The target is an ACB domain-containing protein from Metakinetoplastina.

Target sequence: MSSAQFEAATEFVRSLPKDGPVQLTDAEKLQFYALFKQATEGPVTDPQPWAVQLEKRSKWDARKAISDMSKEDAMKKYVELLVEKTANTANPWKPPQ

Starting antibody Fv, numbered sequentially along each chain: VH: QVQLQQWGAGLLKPSETLSLTCAVYGGSLSDSVWSWIRQPPGKGLEWIGEIKPNGSANYNPSLKSRVTMSVDTSKNQFSLKVSSVTAADTAVYFCARGQGSLLLLDVWGKGTTVTVSS VL: QSVLTQPPSASGTPGQRVSISCSGSSSILGDNYVWWYQQLPGTAPKLLIFLNNKRPSGVPDRFSGSKSGTSASLAISGLRSEDEADYYCAAVDTSIDVLVFGTGTKVTVL

Here is the predicted structure of the unmutated complex.
Amino acid sequence: MSSAQFEAATEFVRSLPKDGPVQLTDAEKLQFYALFKQATEGPVTDPQPWAVQLEKRSKWDARKAISDMSKEDAMKKYVELLVEKTANTANPWKPPQ
Amino acid sequence: QVQLQQWGAGLLKPSETLSLTCAVYGGSLSDSVWSWIRQPPGKGLEWIGEIKPNGSANYNPSLKSRVTMSVDTSKNQFSLKVSSVTAADTAVYFCARGQGSLLLLDVWGKGTTVTVSS
Amino acid sequence: QSVLTQPPSASGTPGQRVSISCSGSSSILGDNYVWWYQQLPGTAPKLLIFLNNKRPSGVPDRFSGSKSGTSASLAISGLRSEDEADYYCAAVDTSIDVLVFGTGTKVTVL
Repeated sequence: MSSAQFEAATEFVRSLPKDGPVQLTDAEKLQFYALFKQATEGPVTDPQPWAVQLEKRSKWDARKAISDMSKEDAMKKYVELLVEKTANTANPWKPPQ
Repeated sequence: QVQLQQWGAGLLKPSETLSLTCAVYGGSLSDSVWSWIRQPPGKGLEWIGEIKPNGSANYNPSLKSRVTMSVDTSKNQFSLKVSSVTAADTAVYFCARGQGSLLLLDVWGKGTTVTVSS
Repeated sequence: QSVLTQPPSASGTPGQRVSISCSGSSSILGDNYVWWYQQLPGTAPKLLIFLNNKRPSGVPDRFSGSKSGTSASLAISGLRSEDEADYYCAAVDTSIDVLVFGTGTKVTVL
């Protein structure tokens, strides 16, 4: 079930230990953020931030880049990304059945 | 492949208004936030401010009272005005693209030399 | 007033390593990223380093950046005559949303 798998995936990412076997880059964190927002809220509706508002702008750009994605596809992509990024770590994650 | 072409009057007298325009080629004004930067002769770079496609702007506080930026989306252009110029406003003025993905100012115009004479 | 301070000059012979420092208060360089720009004589600045240590496409790997606390550094290894330019660090003062450039460093190749 995409929705149950998505919920489990988001909890896993939220619970990641800072010093654990799964370490996400800033770019990967941004991918998970954008997919989460697309899946839960849909396309970004906020106006584009100023370039000097670095964190806001990077988050906005990441959401804008996937704004055409359906909520269902964003859920699936979130789950798939987590499987991919954990597969070669000491703590691989599998979606629940 | 975004390119910026800029122009404007290069020689001004004190108290006049400096006016510069920057045209965007190979992209849309609506895709980014746009900046002006200046460099006095033999000196460093000073960020003047940035403007959004909707016309709102964020100015350097040091210049805010004398600076106005504007956009013309139909022409794919943005502009800078500096009122009440003095010799201290003599500089090369650059336009630049405020790019996301944390690149900041990644595309620059070639610069316009503005000289304020007495 | 936010300031990013750089040495006014640095020099080296071809093949040497040259380092340029950039320092500022915690309000501008504490947890904030640093950018570096190269300005060749008579030209516009060009983005050289972003996010402290990353190179845009087309920038040679002999340019490297680092940041620790309120200090950042640009290093040029294998110095070449074409590296003779002015170099500026930049950062955002997030308390007032203003982009600040460093005072600039002229690099001379001897």

All structures and binding changes described here were predicted by computation, not observed in experiments.

## Design 1

The modelled interface after heavy-chain Val33→Asp + Leu102→Ser was plausibly more stable than that of the starting antibody, the first template. In CDR-H1, Val33 had rested against target Gln48 and Trp50, whereas Asp33 met Ala51 and formed a salt bridge with Arg57. In CDR-H3, Ser102 gave up the leucine's packing against target Leu54 and Ser58.

Light-chain Asp97 gained contact with target Gln53, while the heavy chain lost a contact with Pro49 and backbone hydrogen bonds to Gln48 and Arg57. The salt bridge may have outweighed these losses, though neither swap was tried alone. Both entered the template.

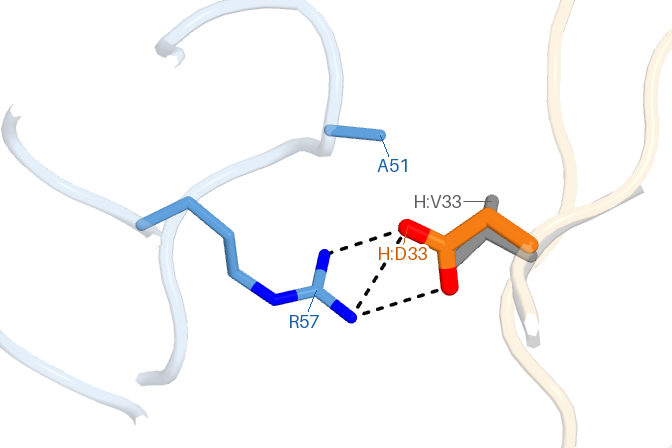
Heavy-chain Val33→Asp near target Ala51 and Arg57, with the old binder laid onto the new pose, the old side chain gray, the new one orange and target residues blue. Dashes in these pictures mark polar contacts in a single prediction; the description keeps to bonds found in a majority of the models.

## Design 2

Predicted affinity with light-chain Val92→Leu declined from that of the template. Both side chains touched target Val52 from CDR-L3, so the contacts did not explain the decline, although the longer leucine may have fitted less comfortably. Valine stayed.

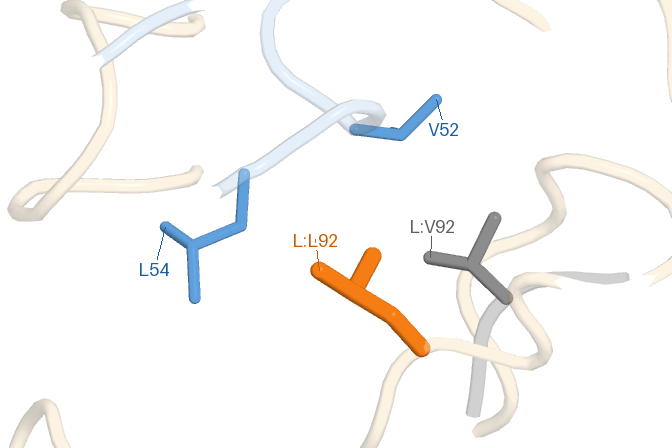
Light-chain Val92→Leu beside target Val52 and Leu54.

## Design 3

Given heavy-chain Glu50→Trp + light-chain Tyr33→Ile, the antibody was predicted to bind far worse. Glu50 in CDR-H2 had lain against target Trp50, Ala51 and Val52, hydrogen bonding to the backbone of the latter two. Tyr33 in CDR-L1 had contacted target Leu54. The variant could not be placed reliably on the target, so disruption of these contacts was only a possible cause. Neither swap was kept.

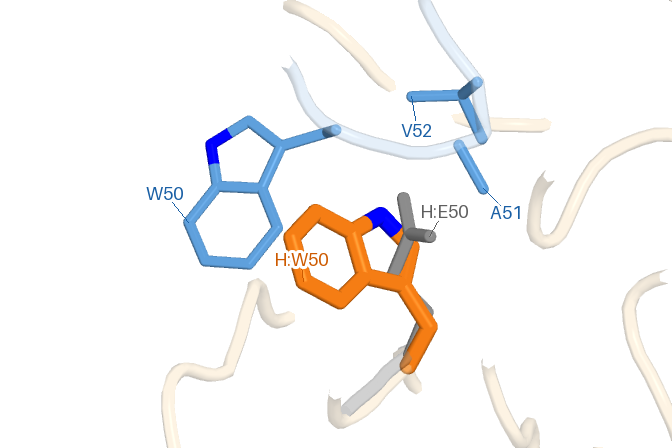
Heavy-chain Glu50→Trp, with the variant laid onto the template's pose, near target Trp50, Ala51 and Val52.

## Design 4

With heavy-chain Gly98→Leu, the binder held the target more firmly in the model. Gly98 in CDR-H3 had made no lasting contact in the template, whereas leucine reached target Ala51. The gain belonged to this single swap and probably came from covering the alanine's methyl group with a nonpolar side chain. Leu98 joined the template.

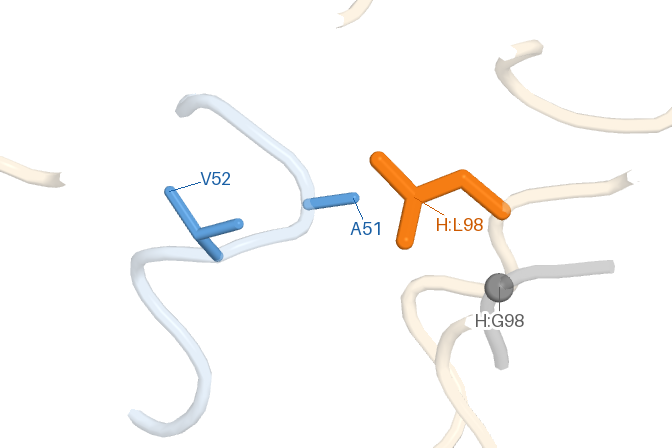
Heavy-chain Gly98→Leu beside target Ala51 and Val52.

## Design 5

Heavy-chain Glu50→Trp + Lys52→Leu came out behind the template in the prediction. The new tryptophan touched target Trp50 and Val52 but lost the glutamate's packing and hydrogen bond at Ala51. Leu52, also in CDR-H2, stayed against target Gln48 and Trp50 without the lysine's bond to the Gln48 backbone. Several other contacts shifted, but losing two bonds to the target backbone was a plausible cost. The template was unchanged.

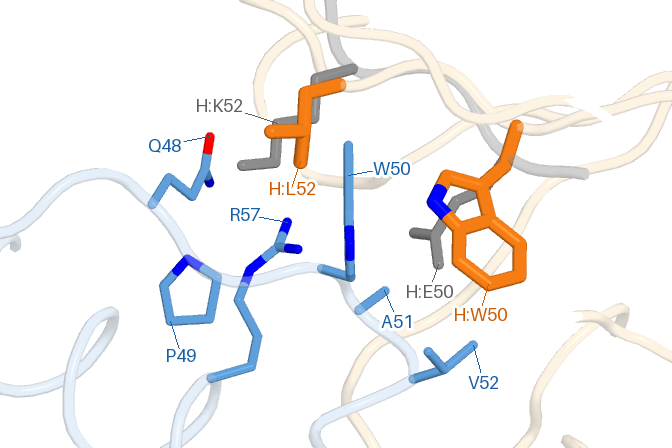
Heavy-chain Glu50→Trp + Lys52→Leu with target Gln48 through Val52 and Arg57.

## Design 6

The heavy-chain Asn58→Gln + Leu98→Asp variant seemed, as modelled, to bind far less strongly than the template. Position 58 in CDR-H2 still touched target Trp50, and position 98 still met Ala51, now with a carboxylate that was probably costly to bury. Heavy-chain Glu50 also lost its bond to the Ala51 backbone, and heavy-chain Lys52 came near the like charge of target Arg57. The swaps' effects could not be separated, and both were dropped.

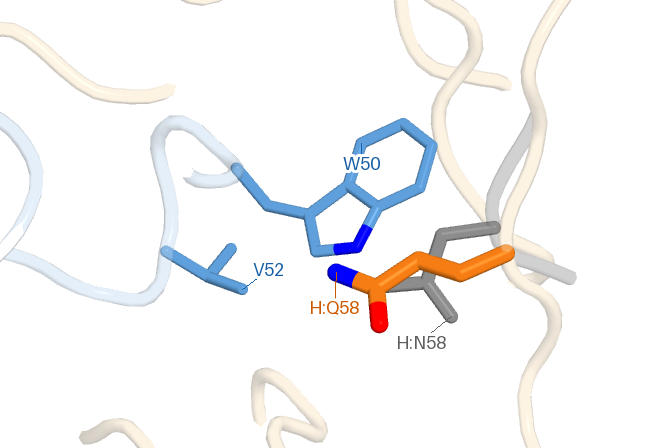
Heavy-chain Asn58→Gln beside target Trp50 and Val52.

## Design 7

The computed interface after heavy-chain Glu50→Asp + light-chain Asp97→Tyr was much less stable. Asp50 only grazed target Trp50 and Val52 and made no bond to Ala51, suggesting that the same charge on a shorter side chain could not reach. In CDR-L3, Tyr97 lay against target Val52 and Gln53 but lost the hydrogen bond to Gln53. Heavy-chain framework Trp47 also parted from Val52. Neither swap was carried forward.

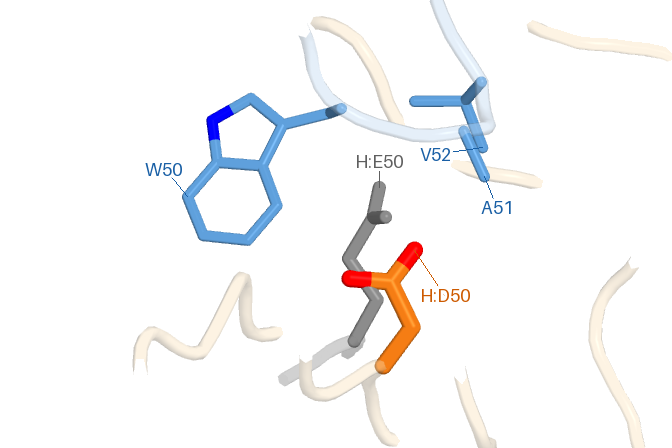
Heavy-chain Glu50→Asp near target Trp50, Ala51 and Val52.

## Design 8

For heavy-chain Ser56→Ile + Ala57→Thr, expected affinity fell below the template's. Ser56 in CDR-H2 had sat against target Trp50, which isoleucine only brushed, and position 57 had little contact with that ring before or after. The branched side chains may have fitted this part of the loop poorly. The template kept serine and alanine.

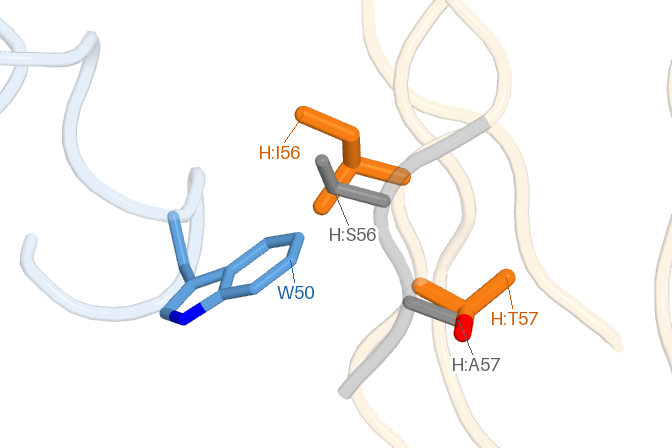
Heavy-chain Ser56→Ile + Ala57→Thr beside target Trp50.

## Design 9

Given heavy-chain Lys52→Arg, the antibody was expected to bind worse. Arginine preserved the lysine's bond to the target Gln48 backbone and its packing against Gln48 and Trp50, but brought its positive charge near target Arg57. Repulsion or the bulkier end group may have made this conservative swap costly. Lysine stayed.

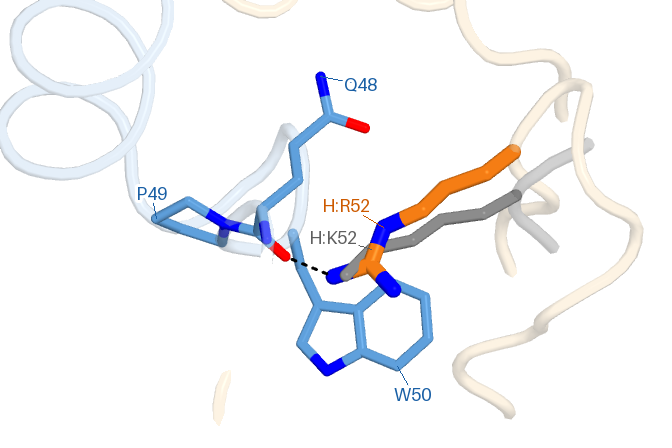
Heavy-chain Lys52→Arg near target Gln48, Pro49 and Trp50.

## Design 10

With heavy-chain Glu50→Gln + Ser56→Met, the modelled binder held the target less firmly. Met56 touched target Trp50 as serine had. Gln50 retained contact with target Trp50 and Val52 but lost both the packing and the backbone bond at Ala51. Heavy-chain Asp33 picked up a bond to that backbone, apparently without compensating. This hinted that glutamate's carboxylate mattered as well as its length, though methionine may have contributed. Both swaps were set aside.

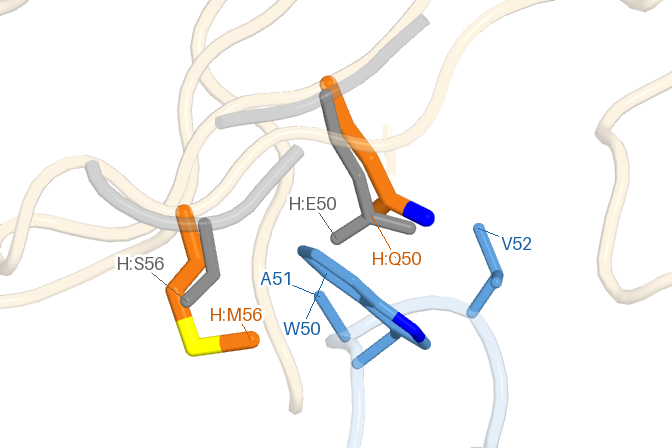
Heavy-chain Glu50→Gln + Ser56→Met with target Trp50, Ala51 and Val52.

## Design 11

Heavy-chain Leu29→Phe + Asp33→Thr was predicted to come out behind the template. Neither residue at position 29 in CDR-H1 made sustained contact with the target. Thr33 still touched target Ala51, but a hydrogen bond replaced the salt bridge to Arg57. Losing the charge pair was the likelier cause, although Phe29 could have affected the loop's shape. The template stood.

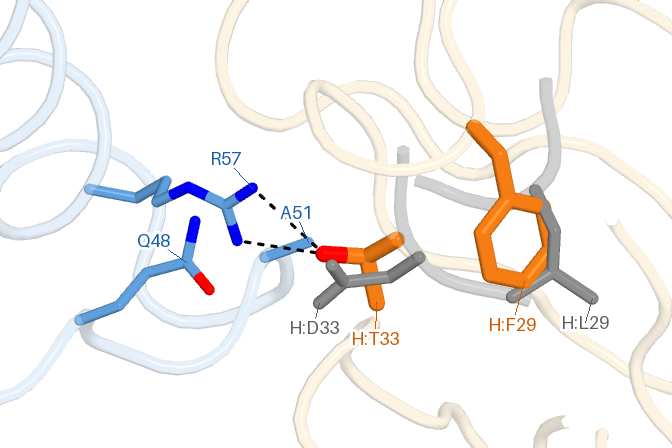
Heavy-chain Leu29→Phe + Asp33→Thr with target Gln48, Ala51 and Arg57.

## Design 12

The heavy-chain Glu50→Tyr + light-chain Leu51→Val variant appeared in the prediction to bind far less strongly than the template. No trustworthy arrangement of the complex emerged, leaving its contacts unknown. Since Leu51 in CDR-L2 had not steadily engaged the target, suspicion fell mainly on replacing Glu50 with a bulky ring. Neither swap was retained.

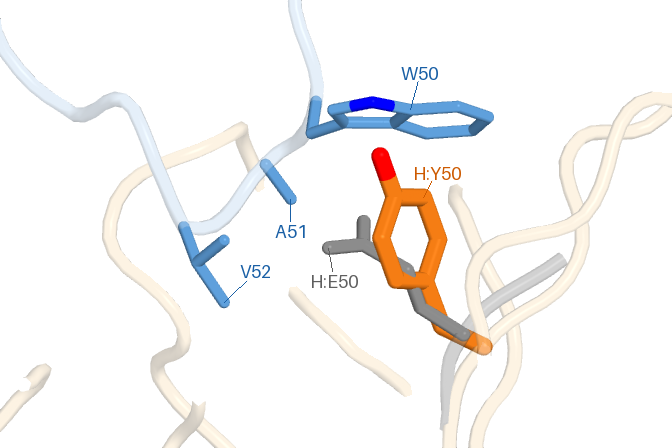
Heavy-chain Glu50→Tyr, with the variant laid onto the template's pose, near target Trp50, Ala51 and Val52.

## Design 13

The modelled interface after heavy-chain Lys52→Gln + Asn58→Leu was plausibly about as stable as before. Gln52 kept the bond to the target Gln48 backbone and added one to the Pro49 backbone, and both new residues lay against target Trp50. Heavy-chain Glu50 gained a bond to the Val52 backbone. A neutral hydrogen bond donor thus seemed able to replace lysine, at least in this pairing. The template did not change.

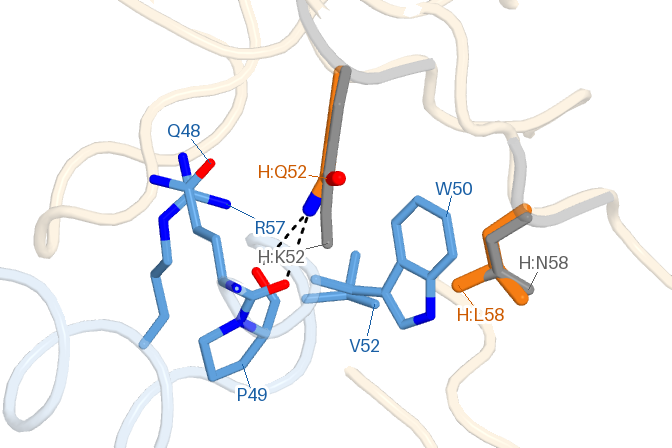
Heavy-chain Lys52→Gln + Asn58→Leu with target Gln48, Pro49, Trp50, Val52 and Arg57.

## Design 14

Computed affinity with heavy-chain Asn58→His + Ser102→Leu improved on the template's. His58 kept the contact with target Trp50, where its ring may have suited the indole better. Leu102 only skimmed target Leu54, while serine had made no lasting contact.

Elsewhere in the heavy chain, Glu50 gained a hydrogen bond to the target Val52 backbone, Ser101 gained one to Asp61, and Leu103 reached Ala51. Heavy-chain Asp33 and light-chain Asp97 lost some packing. The benefit may have been partly indirect and could not be assigned to either swap. Both entered the template.

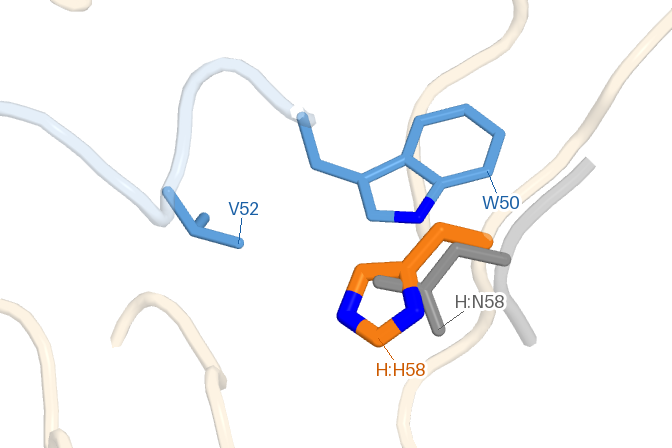
Heavy-chain Asn58→His beside target Trp50 and Val52.

## Design 15

Given heavy-chain Lys52→Ser + Ser101→Thr, the antibody was predicted to bind worse. Thr101 in CDR-H3 preserved the hydrogen bond to target Asp61. Ser52, however, scarcely reached target Gln48 and lost both the backbone bond there and the packing against Trp50. The short serine was the more likely cause, and neither swap was kept.

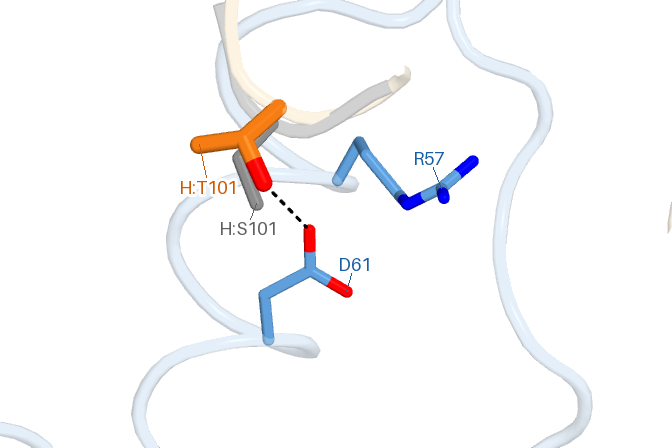
Heavy-chain Ser101→Thr near target Arg57 and Asp61.

## Design 16

With light-chain Asp97→Met, the binder held the target about as firmly in the model. Methionine exchanged the hydrogen bond to target Gln53 for packing against it. Heavy-chain Lys52 gained bonds to target Gln48 and the Pro49 backbone but drew near the positive Arg57. These changes may have cancelled out, and the template kept Asp97.

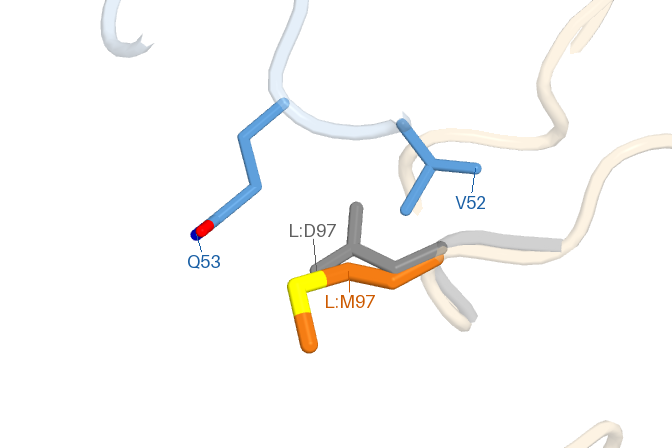
Light-chain Asp97→Met beside target Val52 and Gln53.

## What the predictions favored

Design 14 was the best overall and was predicted to bind far better than the start. It carried heavy-chain Val33→Asp + Asn58→His + Gly98→Leu, with position 102 back at its original leucine.

Final sequence: VH: QVQLQQWGAGLLKPSETLSLTCAVYGGSLSDSDWSWIRQPPGKGLEWIGEIKPNGSAHYNPSLKSRVTMSVDTSKNQFSLKVSSVTAADTAVYFCARLQGSLLLLDVWGKGTTVTVSS VL: QSVLTQPPSASGTPGQRVSISCSGSSSILGDNYVWWYQQLPGTAPKLLIFLNNKRPSGVPDRFSGSKSGTSASLAISGLRSEDEADYYCAAVDTSIDVLVFGTGTKVTVL

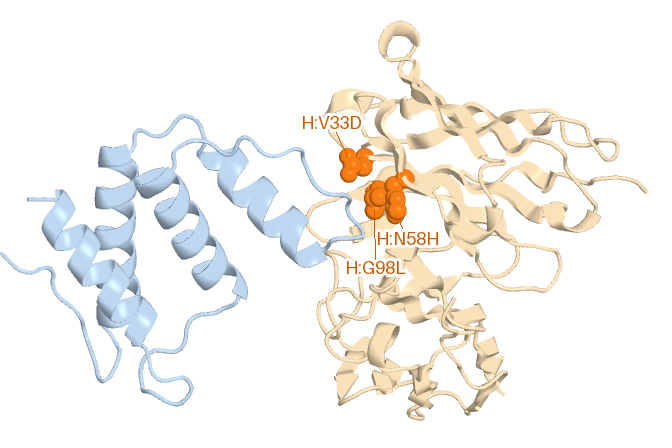
The whole final complex, with the target pale blue, the binder pale orange and side chains that differ from the start as orange spheres.

The predictions favored a close fit around the target loop from Gln48 to Gln53, with polar side chains bonding to its backbone. Heavy-chain Glu50 appeared central: every design replacing it with an aromatic, shorter or neutral residue fared worse, although each carried a second swap. Heavy-chain position 52 suited a long hydrogen bond donor, either lysine or, alongside Leu58, glutamine. Arginine was worse there, as were pairs containing leucine or serine.

The loop's nonpolar side chains called for snug cover. Heavy-chain Leu98 against target Ala51 was the one gain isolated to a single swap. Heavy-chain Ser56 and His58 flanked target Trp50, while heavy-chain Trp47 and Leu103 and light-chain Val92 covered Val52. Light-chain position 97 accepted either aspartate or methionine beside target Gln53.

On the adjoining helix, the favored arrangement paired an acid at heavy-chain position 33 with target Arg57, a hydroxyl at heavy-chain position 101 with Asp61, and the aromatic light-chain Tyr33 and Trp35 with Leu54. The predictions argued against enlarging light-chain Val92 to leucine and, less conclusively because the swaps were paired, against an acid at heavy-chain position 98 or branched residues at heavy-chain positions 56 and 57.